Target, a DUF1330 domain-containing protein from a Burkholderiaceae bacterium: MPAYLVGTIRITDDSRWQQYVKRVGATFTAQGGKVLFRAVSAAQLNGQAHGDRIVVAEFADLQALKRWHDSAEYQELIALREAGADVVLTAYET
Starting nanobody, numbered sequentially from its first residue: DVQLQESGGGLVQAGGSLRLSCAASGSISSMKYVGWWRQAPGKEREFVARILRGKSAYLADSVKGRFTISIDSAENTLALQMNRLKPEDTAVYYCFAYRSSEYWGQGTQVTVSS

Predicted structure:
């Protein structure tokens, strides 16, 4: 069953964030992940969102998603991610 | 400019324990990321464990339940407690930190004999 990575993002340093975004795509591809979409918040309909941007990526299963997250290629980018944004990442199963 | 120095490596029998320590010349609490990586001969560098400032520790699946990462603020050191060691844990272990640049230690050898 597919697994989904949902990230919510509040950019704090646009230059560092763009550097992260340019490099993260290859890490998804290396582990069979595919970005489905990115979006920007248009309206807050209820509650409080963590950030104003969202990314959703699909993996074949949860083990593939965890393998991506634990990979050296992705872990190398976490310092840059944290320099550029406040990010919450959550894995979902269907 | 931050300098990192690892200690505590050595030879240990399988099933044994070691505690690695990383001393930093600058404040560890000011780092956005501190962690441990390892590299076995002929293999790519592998993530082991990290702490992000203000957040809980994260460990690679291969070491969860066996390794613990911690910061000693009083001593300004990053530690890796390694229990139930396996021959597969044999590697050079590197301390890593990030604030505005990446800082790496020189590494300490851990050898686990069967």
């Amino acid at each position: 069953m597919p697994a989904y990575l949902v990230g919510t993002i509040r950019i704090t340093d646009d230059s560092r964030w763009q550097q992260y975004v340019k490099r993260v795509g290859a890490t998804f591809t290396a582990q069979g992940g595919k970005v489905l979409f990115r979006a920007v918040s248009a309206a807050q309909l209820n509650g409080q969102a963590h950030g104003d941007r969202i990314v959703v990526a699909e993996f074949a299963d949860l083990q593939a998603l965890k393998r991506w997250h634990d990979s050296a290629e992705y872990q190398e980018l976490i310092a840059l991610r944290e320099a550029g944004a406040d990010v919450v990442l959550t894995a979902y199963e269907t | 400019d931050v300098q990192l120095q690892e200690s505590g490596g050595g030879l240990v029998q399988a099933g044994g324990s070691l505690r690695l320590s990383c001393a930093a010349s600058g404040s560890i609490s000011s780092m956005k990321y501190v962690g441990w990586w390892r590299q076995a001969p002929g293999k790519e560098r592998e993530f082991v464990a990290r702490i992000l400032r203000g957040k809980s520790a994260y460990l690679a699946d291969s070491v969860k339940g066996r390794f613990t990462i911690s910061i000693d603020s009083a001593e300004n050191t990053l530690a890796l407690q390694m229990n139930r060691l396996k021959p597969e844990d044999t590697a050079v272990y590197y301390c890593f930190a990030y604030r505005s640049s990446e800082y790496w230690g020189q590494g300490t050898q851990v050898t686990v004999s069967s």
The structures and effects described here are computed by a structure prediction model, not measured, and real binding may differ.

## Mutant 1: Y33F with E102K

The swaps Y33F and E102K, made together on the starting design, leave predicted binding essentially unchanged, so the start remains the running best. Tyr33 sits in CDR1 and lies against the target's Ile78 and Ala79. Phe33 keeps both neighbors and also reaches the target's Gln75. In CDR3, Glu102 has only a marginal contact with the target's Glu76, while Lys102 forms a salt bridge with it. That new pairing of opposite charges looks favorable, yet the binder's Tyr98 loses its packing on the target's Ala83. Gains and losses may roughly cancel, though the pair cannot show what either swap does alone.

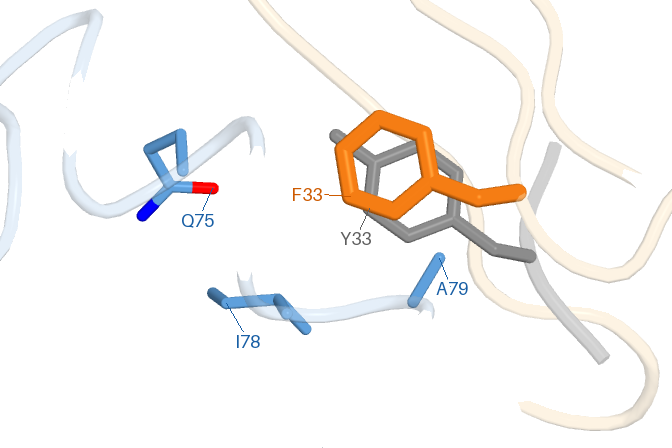
Y33F in the first mutant, with the old side chain in gray, the new one in orange and the target's Gln75, Ile78 and Ala79 in blue. Here and below, any dashes link polar atoms that lie close in one sampled model; only those that persist from model to model count as bonds in the text.

## Mutant 2: K55S with Y98E

With K55S and Y98E introduced together, predicted affinity decreases sharply, and the starting design is still the running best. Lys55, in CDR2, makes a salt bridge with the target's Glu82. Tyr98, in CDR3, packs on the target's Ala79 and Ala83. The model no longer places either new side chain with confidence. Ser55 has no charge to offer Glu82, and Glu98 puts a negative charge where an aromatic ring met small apolar residues. Either change could plausibly hurt, and the pair does not separate them.

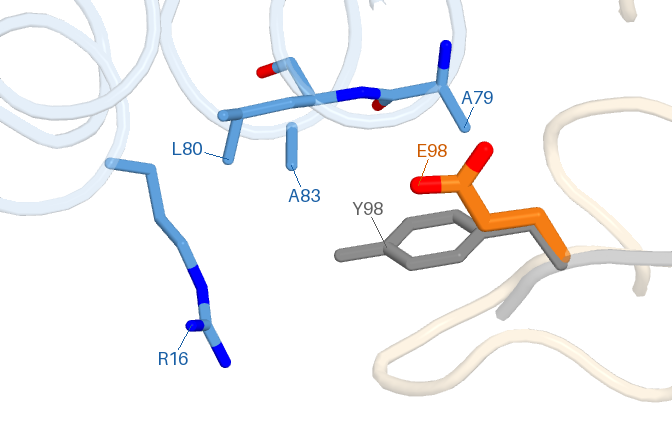
Y98E laid onto the earlier design's pose, near the target's Arg16, Ala79, Leu80 and Ala83.

## Mutant 3: Y33N with E102F

Y33N and E102F together make the modelled interface much worse, and the starting design is kept. Before the swaps, Tyr33 packs on the target's Ile78 and Ala79, while Glu102 makes only slight contact with Glu76. Afterward, neither Asn33 nor Phe102 has a reliable predicted position. Asn is smaller and more polar than Tyr and has no ring to lay against Ile78, which is a likely part of the loss. The share owed to Phe102 remains unknown.

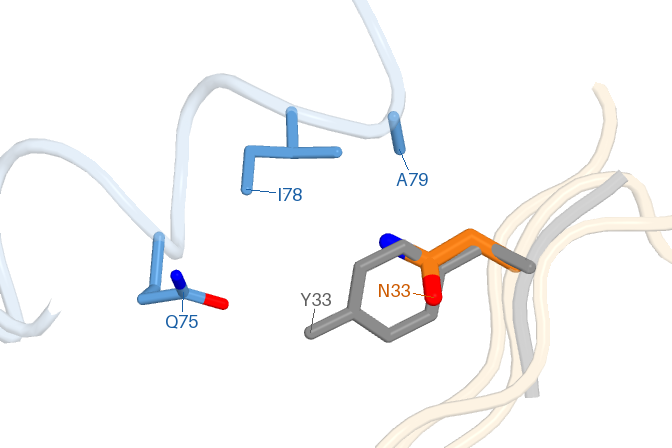
Y33N, with the target's Gln75, Ile78 and Ala79 around the CDR1 position.

## Mutant 4: Y33N with L52Y

Combining Y33N with L52Y sends computed binding far down, so the running best is again the starting design. Leu52, in CDR2, packs on the target's Ile78 and Glu82, close to where Tyr33 meets Ile78 and Ala79. Both swaps therefore disturb the same patch: one removes an aromatic ring, and the other puts a larger, more polar side chain in place of a compact apolar one. The model finds no dependable placement for Asn33 or Tyr52. The damage may come from either swap or from both.

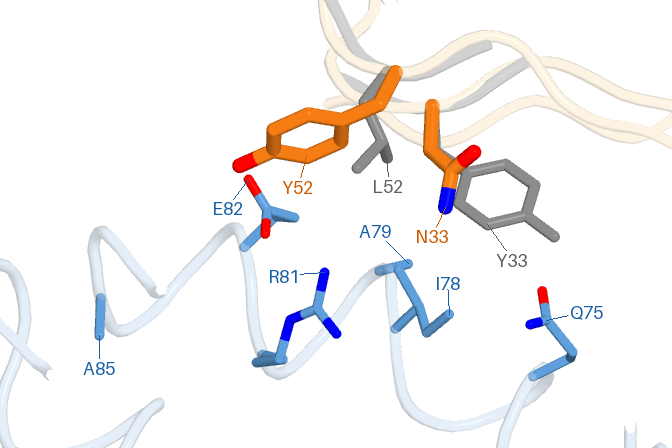
Y33N and L52Y laid onto the earlier design's pose, near the target's Gln75, Ile78, Ala79, Arg81, Glu82 and Ala85.

## Mutant 5: Y33F

Made alone on the starting design, Y33F improves predicted binding, and this mutant becomes the running best. Phe33 packs on the target's Ile78 and Ala79 just as Tyr33 does, so the swap keeps the ring and removes only the polar hydroxyl. An apolar ring plausibly suits this apolar patch better. Other contacts shift too: the binder's Trp37 gains an H-bond to the backbone of the target's Ala72, and Glu102 gains a salt bridge with the target's Arg23. The binder's Arg50 no longer sits close to the like-charged Arg81, but Asp61 loses its backbone H-bond to the target's Asp70. Since the same swap brought no gain alongside E102K, Lys102 probably offset its benefit.

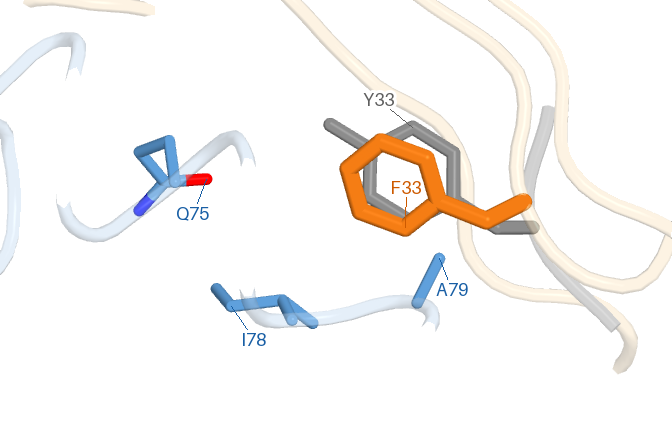
Y33F on its own, facing the target's Gln75, Ile78 and Ala79.

## Mutant 6: Y58N

Y58N, added to the running best, causes a large drop in predicted affinity and is not carried forward. Tyr58 lies in CDR2, where it both packs on and H-bonds to the target's His69 and Asp70. Asn58 has no confident placement in the model. Asn is polar, but it is shorter than Tyr and has no aromatic ring, so it probably cannot replace the combination of packing and H-bonding that Tyr provides here.

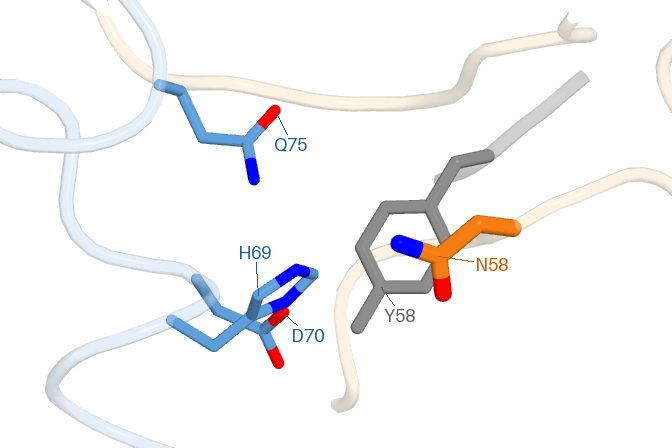
Y58N, with the target's His69, Asp70 and Gln75 nearby.

## Mutant 7: F96Q with Y98F

The CDR3 swaps F96Q and Y98F together improve the modelled interface, and the mutant becomes the running best. Phe96 makes little contact with the target's Glu76, and Gln96 has no steady contact at all. Tyr98 H-bonds to the target's Arg16 and packs on Ala79, Leu80 and Ala83, whereas Phe98 keeps only the packing on Ala79. These direct losses do not explain the gain. Elsewhere, the binder's Arg50 now packs on Ile78, Lys55 forms a salt bridge with Asp86, and Ala60 packs on Asp70. Trp37 loses its H-bond to the backbone of Ala72, Leu52 leaves Ile78, and Asp61 is no longer close to the like-charged Asp70. A modest rearrangement may account for the result, but credit cannot be divided between the swaps.

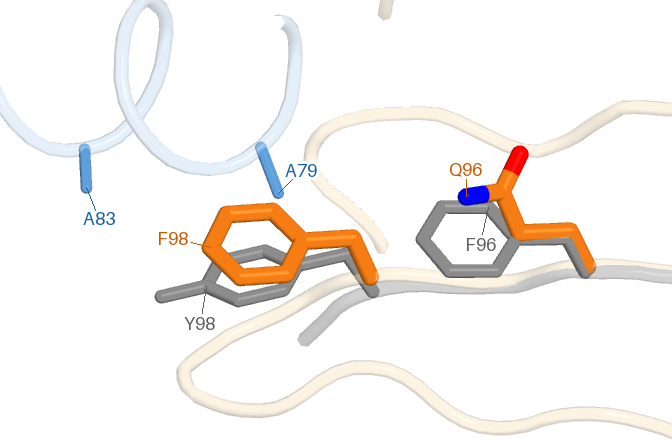
F96Q and Y98F, with the old binder laid onto the new pose and the target's Ala79 and Ala83 shown.

## Mutant 8: Y58N

Here Y58N is tried again, now on the newer background, and computed binding again falls steeply; the running best stays as it was. Tyr58 still packs on and H-bonds to the target's His69 and Asp70, and Asn58 again lacks a confident position. The changes at binder positions 96 and 98 do not rescue it. The same inference holds: the shorter, ringless side chain is a poor substitute for Tyr.

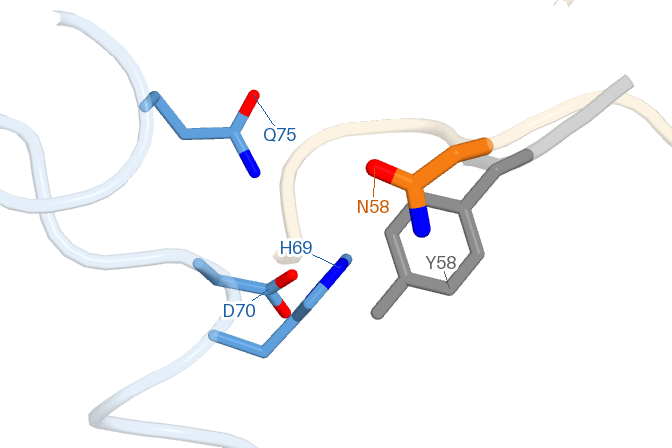
Y58N on the newer background, beside the target's His69, Asp70 and Gln75.

## Mutant 9: K55E

K55E greatly reduces predicted binding, and the swap is dropped. In the running best, the CDR2 residue Lys55 forms a salt bridge with the target's Asp86, and its side chain H-bonds to the backbone of Val87. Glu55 has no settled place in the model. The swap reverses the charge, setting a negative side chain against a negative part of the target, so repulsion is the likely cause.

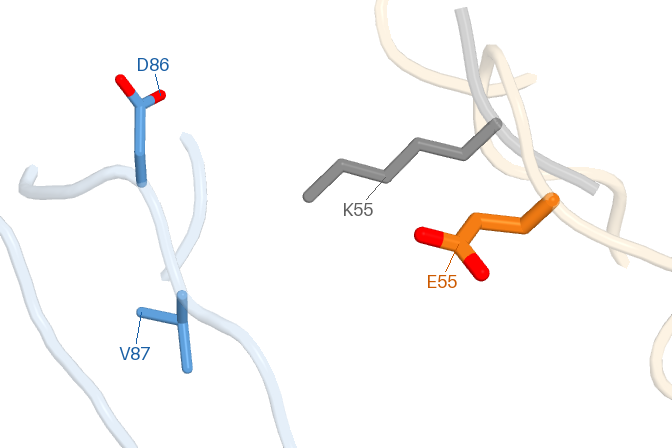
K55E, with the target's Asp86 and Val87.

## Mutant 10: R50K

For R50K, predicted affinity decreases by a large margin, and the running best is unchanged. Arg50, in CDR2, H-bonds to the target's Gln75 and packs on Ile78, although it lies near the like-charged Arg81. Lys50 keeps the H-bond but loses the packing on Ile78, and the neighboring Lys55 loses its salt bridge with Asp86. Both side chains are positive, so charge alone does not explain the drop. The different size and shape of Arg may matter for covering Ile78.

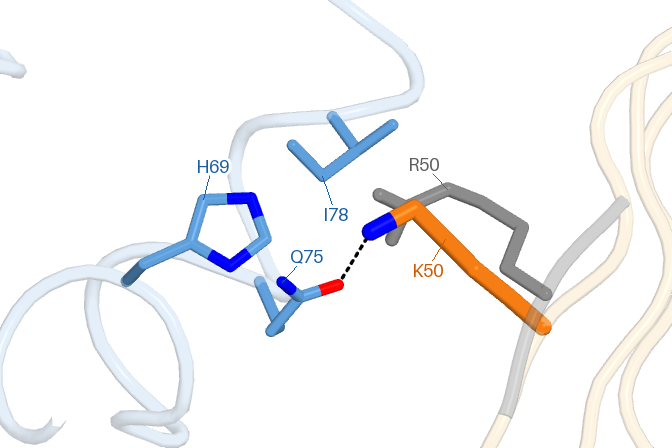
R50K, with the target's His69, Gln75 and Ile78.

## Mutant 11: Y58F

Y58F makes the modelled interface deteriorate badly, so Tyr58 stays in the running best. This swap keeps the aromatic ring and removes only the hydroxyl, yet Phe58 has no confident placement beside the target's His69 and Asp70. The ring by itself is evidently not enough in the model. The likely loss is the H-bonding that Tyr58 adds to its packing on these polar residues.

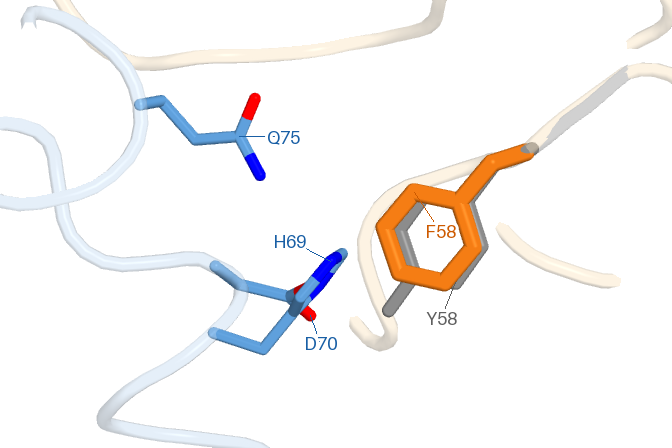
Y58F laid onto the earlier design's pose, near the target's His69, Asp70 and Gln75.

## Mutant 12: F33W with R50S

F33W and R50S, introduced together, reduce predicted binding heavily, and neither is kept. Phe33 packs on the target's Ile78 and Ala79, while Arg50 packs on Ile78 and H-bonds to Gln75. Neither Trp33 nor Ser50 is placed with confidence. Trp is bulkier than Phe, and Ser is too short to reach as far as Arg, so both may disturb the surface around Ile78. Their separate effects cannot be told apart.

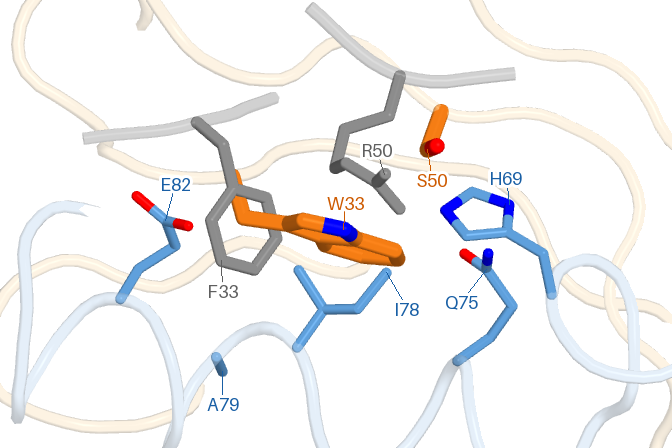
F33W and R50S, near the target's His69, Gln75, Ile78, Ala79 and Glu82.

## Mutant 13: L52Y with F98P

With L52Y and F98P in place, computed binding goes down by a wide margin, and the running best holds. Leu52 packs on the target's Glu82, and Phe98 packs on Ala79. After the swaps, the model is unsure where either Tyr52 or Pro98 belongs. Tyr52 adds bulk and a polar group, while Pro98 removes an aromatic ring and stiffens the loop. Either is a plausible source of trouble, but the pair leaves the question open.

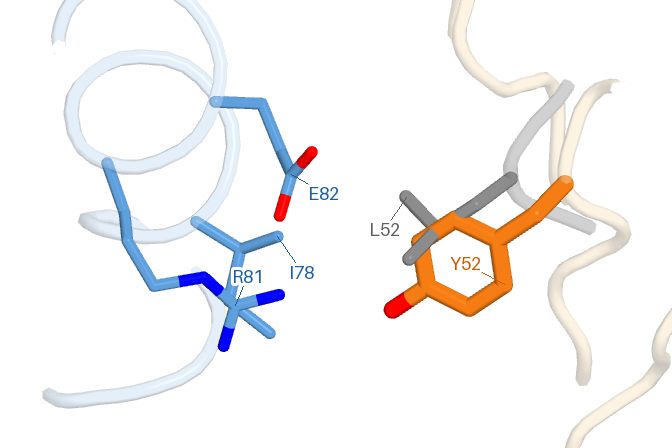
L52Y, with the target's Ile78, Arg81 and Glu82.

## Mutant 14: L52F

L52F alone also brings a large fall in predicted affinity, and the running best keeps Leu52. Phe52 still packs on the target's Glu82, and some contacts are gained: the binder's Lys32 forms salt bridges with Glu82 and Asp86, and Phe98 packs on Glu82. Against this, Trp37 loses its packing on Ala72, Lys55 its salt bridge with Asp86, and Ala60 its packing on Asp70. The larger ring may push neighboring parts of the interface out of place, although the contacts only partly explain so large a drop.

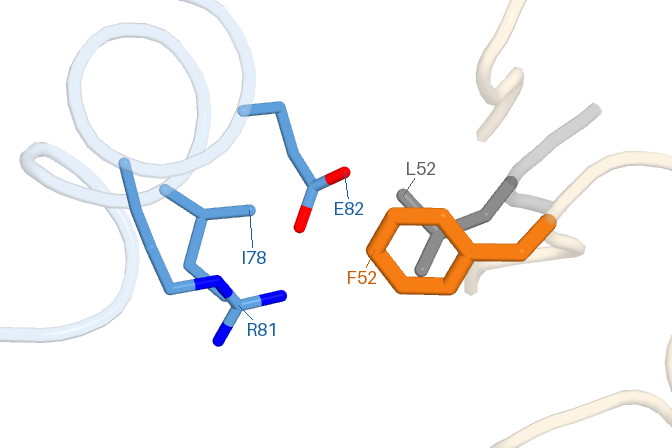
L52F, beside the target's Ile78, Arg81 and Glu82.

## Mutant 15: S56G

S56G improves predicted binding, and the mutant becomes the running best. Position 56 is in CDR2, but neither Ser56 nor Gly56 has a steady contact with the target. The contacts therefore do not explain the gain. Gly is smaller and more flexible than Ser, so an indirect effect on the loop is possible, but nothing in the modelled interface confirms it.

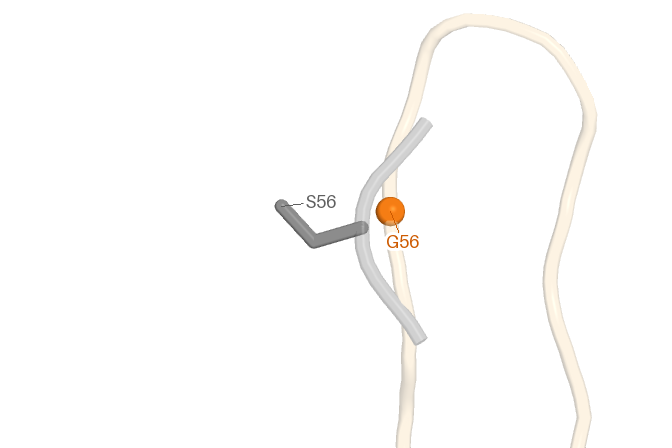
S56G in CDR2, where no target residue is close enough to be drawn.

## Mutant 16: F98R

F98R makes predicted binding much weaker, leaving the S56G mutant as the running best. Arg98 still packs on the target's Ala79, and the binder's Lys55 gains a salt bridge with Glu82. However, Phe33 loses its packing on Ile78 and Glu82, and Glu102 loses its packing on Ala79. A long, charged side chain probably suits the small apolar surface at Ala79 less well than a Phe ring, and the neighboring contacts appear to suffer with it.

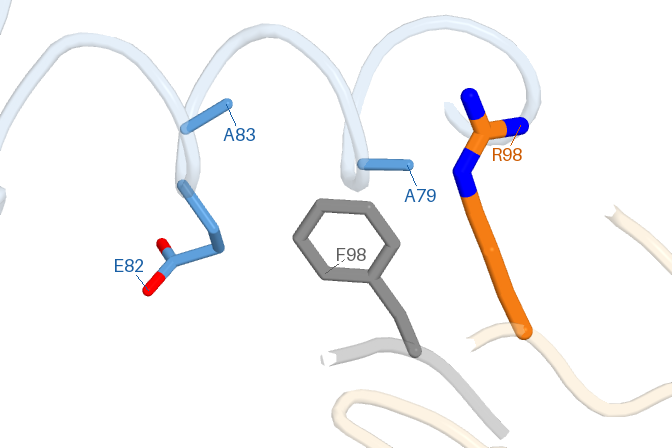
F98R, with the target's Ala79, Glu82 and Ala83.

## The final design

The overall best is the S56G mutant, which carries Y33F, S56G, F96Q and Y98F. Its predicted binding is far better than the start's, and the model is confident in its interface.

Final nanobody: DVQLQESGGGLVQAGGSLRLSCAASGSISSMKFVGWWRQAPGKEREFVARILRGKGAYLADSVKGRFTISIDSAENTLALQMNRLKPEDTAVYYCQAFRSSEYWGQGTQVTVSS

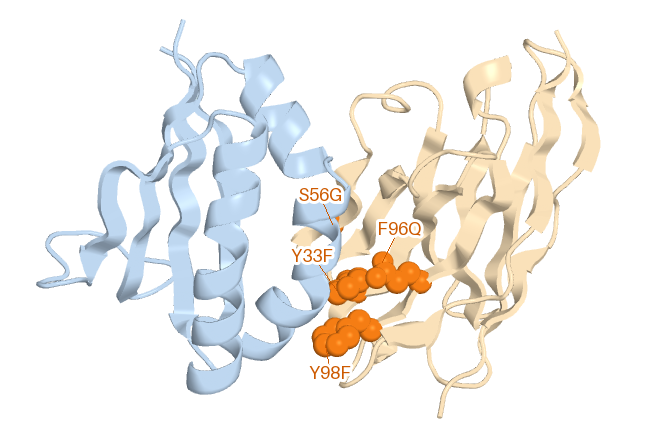
The whole final complex, with the target in pale blue, the binder in pale orange and the side chains that differ from the start as orange spheres.

## What this target wants from a binder

The predictions favor an apolar aromatic ring at binder position 33, against the target's Ile78 and Ala79. Phe does better than Tyr there; Asn and Trp appear only in poor pairs, so their own effects are less certain. At position 58, keep Tyr: the model seems to need both its ring and its hydroxyl beside His69 and Asp70, since Asn and Phe each fail alone.

At position 50, Arg is favored for reaching Gln75 and covering Ile78, and even Lys is a poor replacement. Position 55 wants a positive charge facing the target's acidic Glu82 and Asp86; Glu is strongly disfavored, and Ser is doubtful because it was tried only in a pair. Position 52 favors compact, apolar Leu. Phe is harmful there, and Tyr fares badly in both of its pairs.

At position 98, Phe works well beside Ala79, though its gain arrived together with F96Q. Arg is disfavored, while Glu and Pro are suspect from pairs alone. Gly at position 56 helps for reasons the contacts do not show. Keeping Glu102 also looks sensible, because Y33F helps only without E102K.

The final interface also relies on framework residues that were never varied: Trp37 packs on Ala72, Gln75 and Glu76, Arg45 forms a salt bridge with Glu76, and Asp61 forms one with Lys66. Their importance is untested, so leaving them alone is the cautious choice. Overall, the predictions favor apolar side chains over Ile78 and Ala79, positive charge near the acidic residues, and little added bulk in between.